# Nanobody design against a Brachyspira DUF1911 protein

The target is a DUF1911 domain-containing protein from Brachyspira.

Target sequence: MRDKLKDEKYFRNYLTKLQKEMSIVKYPGYLSTLFFKTIMAKYSIGENVASLMDDYNNMIDIFIKSFDKEMTSYDSILSALSLSVIFNIENIKKLEIIIKESEKYNDYIIQFLFNSKNYNDYNVKWEDMLPIKDIIEDCKNNNKKEAEKKMKSYLDNWYNNNEDAYWYETHKSKAKIYFGYWCLEAASLTYLLDLDDSEYLDNQYYPKDLVKYARENKTI

Starting nanobody, numbered sequentially along the chain: QVQLVESGGGLVQTGGSLRLSCAASGRTSLINAVGWFRQAPGKEREFVSSILWNVDNTFYANSVKGRFTISRDNAKNTVYLQMNSLKAEDTAVYYCAATLDIGMTILEEDDAQYWGQGTQVTVSS

Co-folded model of the target and the binder:
Amino acid sequence: MRDKLKDEKYFRNYLTKLQKEMSIVKYPGYLSTLFFKTIMAKYSIGENVASLMDDYNNMIDIFIKSFDKEMTSYDSILSALSLSVIFNIENIKKLEIIIKESEKYNDYIIQFLFNSKNYNDYNVKWEDMLPIKDIIEDCKNNNKKEAEKKMKSYLDNWYNNNEDAYWYETHKSKAKIYFGYWCLEAASLTYLLDLDDSEYLDNQYYPKDLVKYARENKTI
Amino acid sequence: QVQLVESGGGLVQTGGSLRLSCAASGRTSLINAVGWFRQAPGKEREFVSSILWNVDNTFYANSVKGRFTISRDNAKNTVYLQMNSLKAEDTAVYYCAATLDIGMTILEEDDAQYWGQGTQVTVSS
């Protein structure tokens, strides 16, 4: 078990509920979201990260086919990119092609995740994401220790900074809608920037096993 | 952070029609789905109908298909349940339910985060 808020029985029942929803959903974007929640719930219950690859592949294929330049959210784009850094970095190029049709393309963090040489030409869209820019700039200036301290602070504030997110406070709901609270950009950036995560390894929102998987399977 | 208020319940004769409304307030921009449930005296609360907020997709219990129509007016943050050809078996307290959860429909009680207080519908023979 990786989640500390719900038990194994909860997540087994939740995973069953997700599979039932998959059998009735008519819109591909919703199906992509159900696979995303399946990945998160399987991670939360403690499944081996390698076993999540099939769910990731299904999610990303549908995400690409169902991408809507106006309706697809910033958070879903960030999640798709972050998971692609972990599971299959080759999908970043495919994602860039479809995302360039969206206004969300014009964002420092999204451009950094594309590995764009011009990412500095863009602003950070959301104020809550400004610490991510500071982390990236610290690393560029050979200040990794400062970047690691800022990542710890970002994680410490992440839950409360997301009080407007649809998933916020879902662990308290009587509805069976909680899939776990995982800061995926912390994982993807820790891996991409080669950060030492020892200062935030035990943070409840840090999905450390995604980073461990990426480091063990990197082709570089 | 979402409040739901049902209205439009009342007494109606068998074969009659009634229109229920569910007015949403609070963080309505985050609503993903709205549904109707009903509970007859001595019975478990059961699914009636639901609608996705962002797409035209509706769901109906078999017992109401062809008689009930769910619709929405996003400008008024309101969902409607048009109930036609009413039967004695439709007598219940009708509850509006909503979720902010993306990708989830409302088909069961466990799907819903927010509930209204209920409105009584009574169908007399």

Every structure and binding outcome here comes from prediction, not measurement.

## Trial 1: N32D, V55Y, M104H

Binder N32 (CDR1) hydrogen-bonds to target Y30, V55 (CDR2) rests on target Y27, and M104 (CDR3) lies against target K17 and E21. The triple swap is predicted to bind worse than the parent (the best design so far) and is dropped.

D32 keeps its bond, Y55 reaches target Y30, and H104 hydrogen-bonds to K17 and E21. However, binder D110 loses its backbone bond to K17, which may offset these gains.

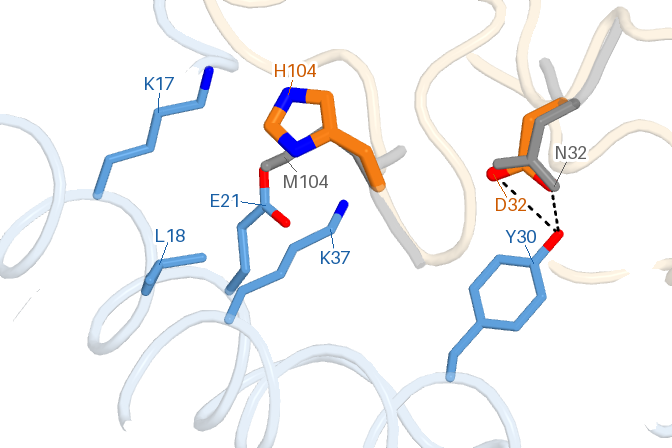
M104H and N32D near target K17, E21 and Y30, with old side chains gray, new ones orange and target residues blue. These views use one predicted model apiece and draw its polar contacts as dashes; the discussion ignores those that don't recur across predictions.

## Trial 2: V55A

This swap shortens the CDR2 valine resting on target Y27. The modelled hold is neither tighter nor looser, and the parent stays. A55 has no stable partner, so the valine's contact appears dispensable.

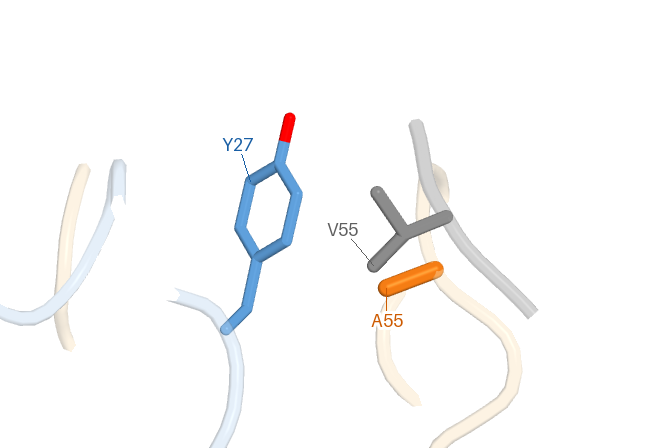
V55A beside target Y27.

## Trial 3: G103N, D110W, Q113Y

In CDR3, G103 grazes target Y30, T33, L34 and K37, and Q113 touches target I177. D110 salt-bridges to target K176 and bonds through its backbone to K17 and K176. In predicted binding, the variant is a large step backward and is discarded.

No reliable pose emerges. Lost charge pairing and added bulk are both plausible causes.

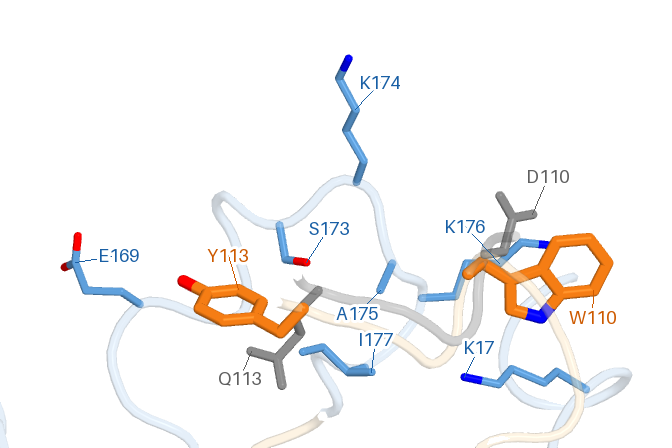
D110W and Q113Y near target K17, K176 and I177.

## Trial 4: D56H, I102M, G103N

The backbone of D56 (CDR2) bonds to target Y27. In CDR3, I102 contacts target T33 and Y166 and bonds through its backbone to K37, while G103 skims the target helix. According to the structural model, these swaps decrease binding, so the parent stays.

H56 disengages, M102 loses T33, and N103 contacts Y30 and hydrogen-bonds to T33. Binder N32 and M104 also lose target Y30 and K17, respectively, suggesting that the loops shift.

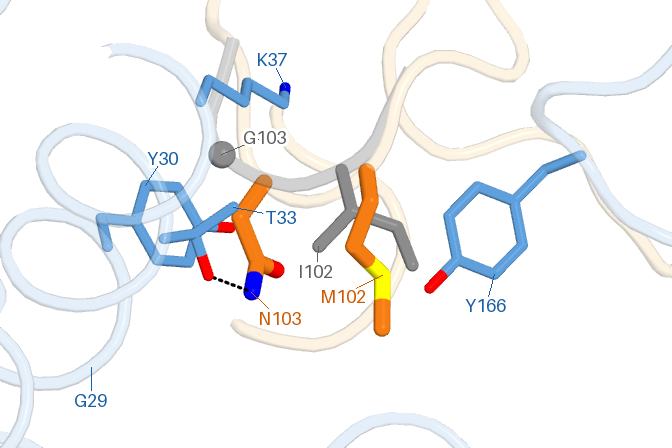
I102M and G103N near target Y30, T33, K37 and Y166.

## Trial 5: D111Q

D111 in CDR3 forms a salt bridge with target K17 but sits near the like-charged E21. Benchmarked against the parent, D111Q ranks lower for predicted binding and is dropped. Its pose is uncertain, but the attraction to K17 probably outweighs any repulsion from E21.

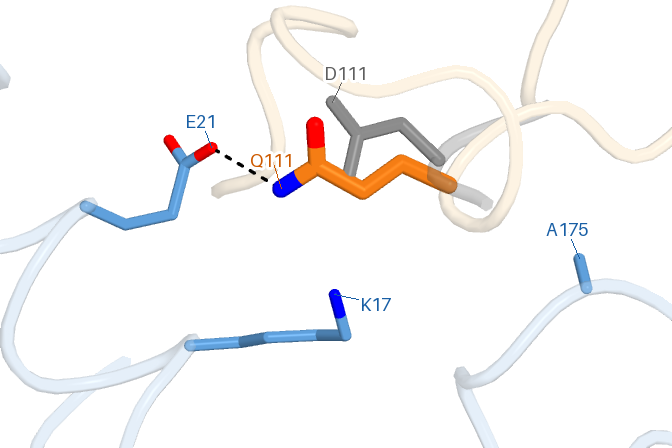
D111Q near target K17 and E21.

## Trial 6: E108K

This swap reverses the charge of a CDR3 glutamate paired with target K20. It is predicted to be detrimental and is not kept. K108 finds no lasting partner, and binder D110 loses its packing against target K176. The target's nearby lysines probably repel the new one.

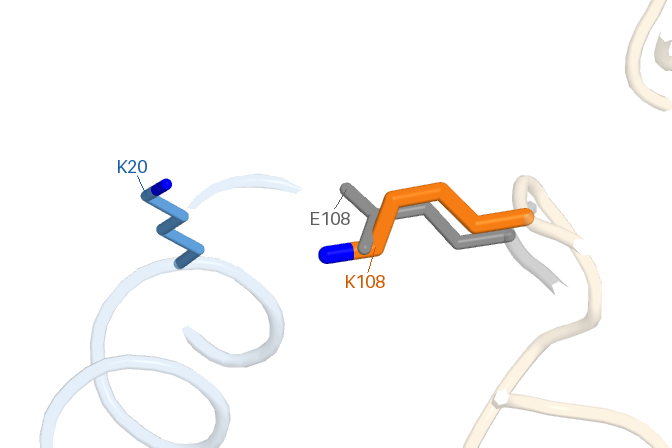
E108K beside target K20.

## Trial 7: L52F

L52 in CDR2 lies against target Y30. The L52F form is predicted to perform better and becomes the parent. F52 keeps that contact, and binder I102 now reaches Y30 too. An aromatic ring may fit the tyrosine better and help CDR3 settle around it.

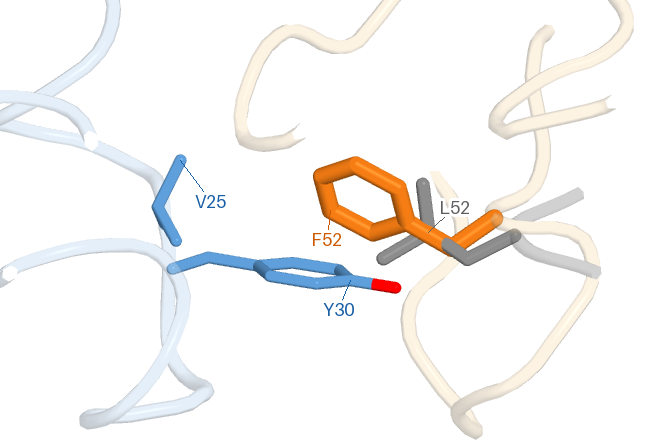
L52F near target V25 and Y30.

## Trial 8: D101K

D101 in CDR3 salt-bridges to target K37 and touches I177. With lysine there, the modelled hold is far looser, and the swap is rejected. The variant cannot be placed reliably, but attraction to K37 has presumably become repulsion.

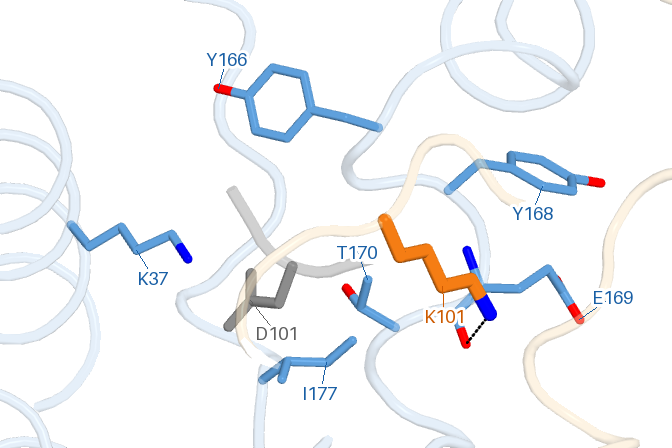
D101K near target K37, Y166 and I177.

## Trial 9: F59W, G103F, D110E

F59 (CDR2) contacts target I24. In CDR3, G103 brushes the surface around target Y30 and L34, and D110 now salt-bridges to target K17 and K176. These swaps are a large setback for predicted binding and are dropped.

With no dependable pose, contacts cannot explain the loss. Every swap enlarges a residue, so crowding is possible.

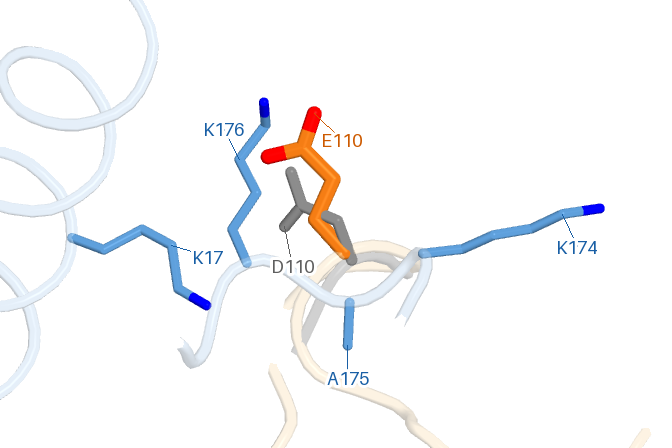
D110E near target K17 and K176.

## Trial 10: D110S

This swap removes the CDR3 carboxylate paired with target K17 and K176. In the model, binding decreases, so the parent stays. S110 makes backbone hydrogen bonds to both lysines but no salt bridge, suggesting that the charge itself matters.

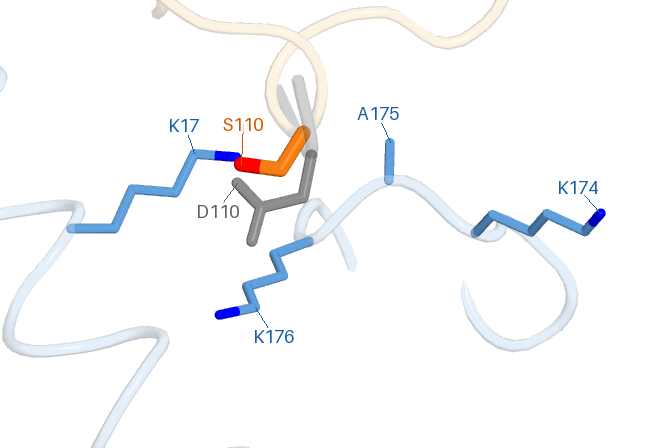
D110S near target K17 and K176.

## Trial 11: L30M, F59Y, I102T

Binder L30 (CDR1) just reaches target D164, F59 (CDR2) rests on target I24, and I102 (CDR3) contacts target Y30, T33, K37 and Y166. The variant ranks higher for predicted binding, and all three swaps enter the parent.

M30 now lies against Y166, Y59 keeps I24, and T102 gives up only Y30. The methionine's new contact may explain the gain, but no swap is tested alone.

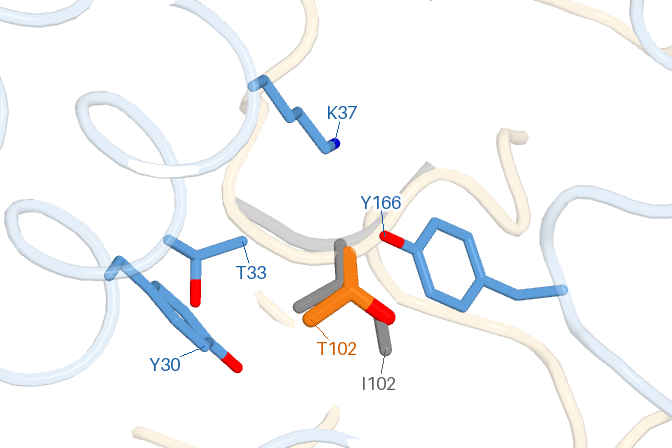
I102T near target Y30, T33, K37 and Y166.

## Trial 12: T105A

T105 in CDR3 bonds through its backbone to target E21. T105A is predicted to be neutral and is not adopted. A105 keeps the bond, and binder V55 gains contact with target Y30. The backbone seems to do the work at position 105.

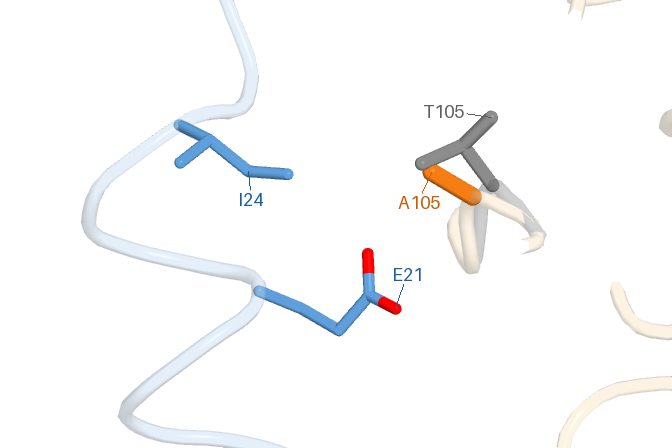
T105A near target E21 and I24.

## Trial 13: M104R

M104 in CDR3 nestles among target K17, L18, E21 and L34. The M104R form is predicted to outperform the parent and replaces it.

R104 still lies against L18, E21 and L34, and adds a salt bridge to E21 and a hydrogen bond to the target K176 backbone. Its long stem probably stands in for methionine, while the new bonds outweigh the nearby positive charge of K17.

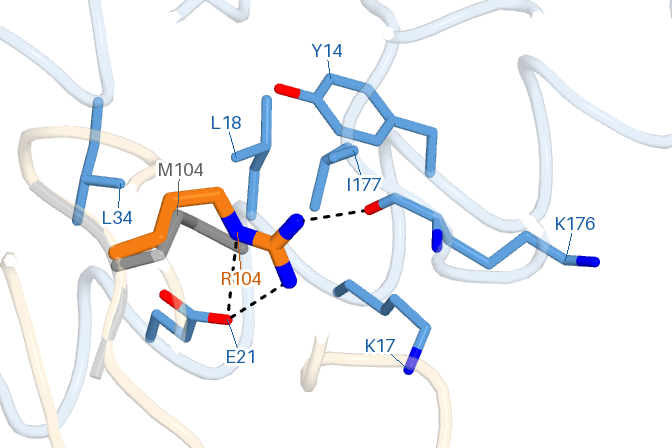
M104R among target K17, L18, E21, L34 and K176.

## Trial 14: F52Y, L107D, D110N

F52 (CDR2) contacts target Y30. In CDR3, L107 covers target K20 and I24, and D110 salt-bridges to target K17 and holds K176. The computed grip is far looser, and the parent stays.

Y52 keeps Y30, D107 trades its packing for a salt bridge to K17, and N110 keeps only K176. Binder Y59 and E108 gain contacts, but T105 loses its bond to target E21. Losing both nonpolar cover and the charge at 110 may outweigh the gains.

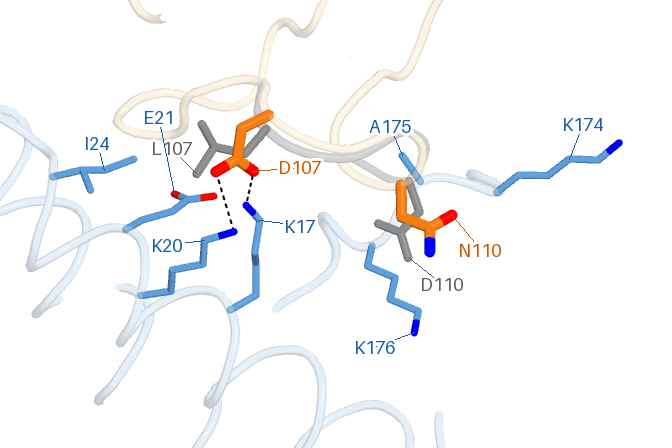
D110N and L107D near target K17, K20, I24 and K176.

## Trial 15: G103F

G103 in CDR3 lightly touches target E21, Y30, T33 and L34. In predicted binding, G103F is a large step backward and is rejected.

F103 presses against Y30 and T33, while binder R27 loses its bond to the target D164 backbone. The ring probably displaces a close-fitting loop, or the loop needs glycine's flexibility. Either fits the losses in earlier variants carrying G103N or G103F.

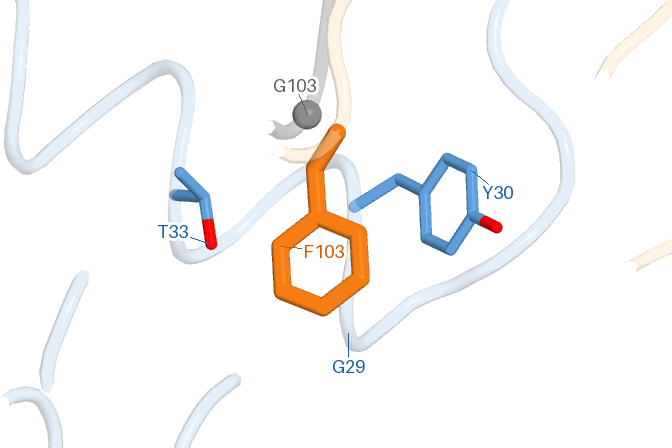
G103F near target G29, Y30 and T33.

## Trial 16: T105A, D110E, D111E

In CDR3, the T105 backbone bonds to target E21, while D110 and D111 salt-bridge to target K17. Modelled binding falls sharply, and the swaps are dropped.

There is no trustworthy pose. Since T105A was neutral on an earlier parent, the longer acids are the likelier cause: they keep their charge but may misplace it.

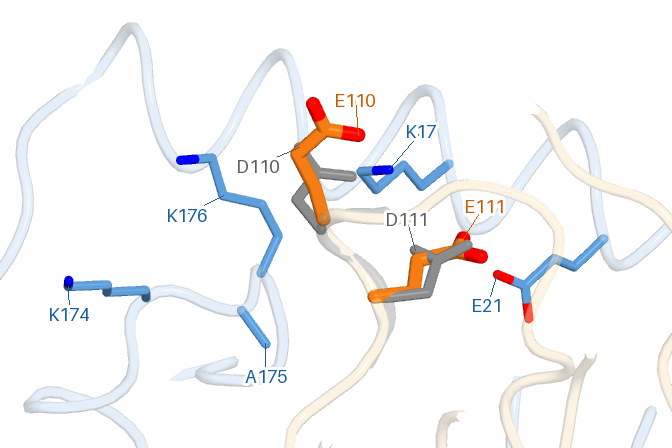
D110E and D111E, laid onto the parent's pose, near target K17, E21 and K176.

## Trial 17: N57F

N57 in CDR2 rests against target K26. N57F ranks about equally for predicted binding, so the parent stays. F57 reaches target Y27 as well as K26, but as with V55A, packing on this loop seems to matter little.

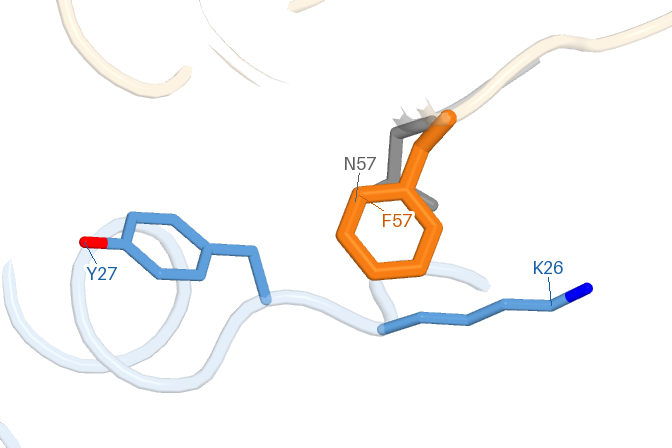
N57F beside target K26 and Y27.

## The final design

The best design comes from trial 13 and carries L30M, L52F, F59Y, I102T and M104R. It is predicted to bind far better than the start, with a confidently modelled interface.

Final sequence: QVQLVESGGGLVQTGGSLRLSCAASGRTSMINAVGWFRQAPGKEREFVSSIFWNVDNTYYANSVKGRFTISRDNAKNTVYLQMNSLKAEDTAVYYCAATLDTGRTILEEDDAQYWGQGTQVTVSS

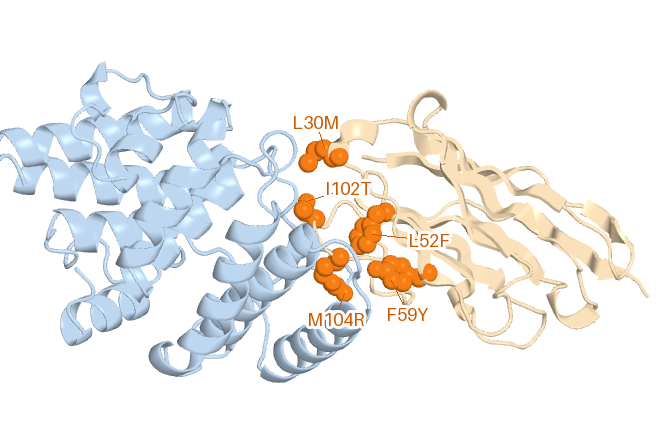
The final complex, with the target pale blue, the binder pale orange and side chains that differ from the start as orange spheres.

## What this target wants

The predictions favor CDR3 acids facing the target's lysines: binder D101 at K37, D110 and D111 at K17, and E108 at K20 or K17. Aspartate appears preferable to glutamate at 110 and 111, though those swaps are never isolated. Position 104 instead favors arginine, which pairs with target E21 while lying against L18 and L34.

Around these charges, the predictions favor binder F52 on target Y30 and, less certainly, a nonpolar L107 on target I24. Binder M30, Y59 and T102 are supported only as a group, while positions 55, 57 and 105 tolerate the single swaps tried.

The changes to avoid are neutralizing or reversing the CDR3 acids and adding a side chain at G103, even one that makes new contacts.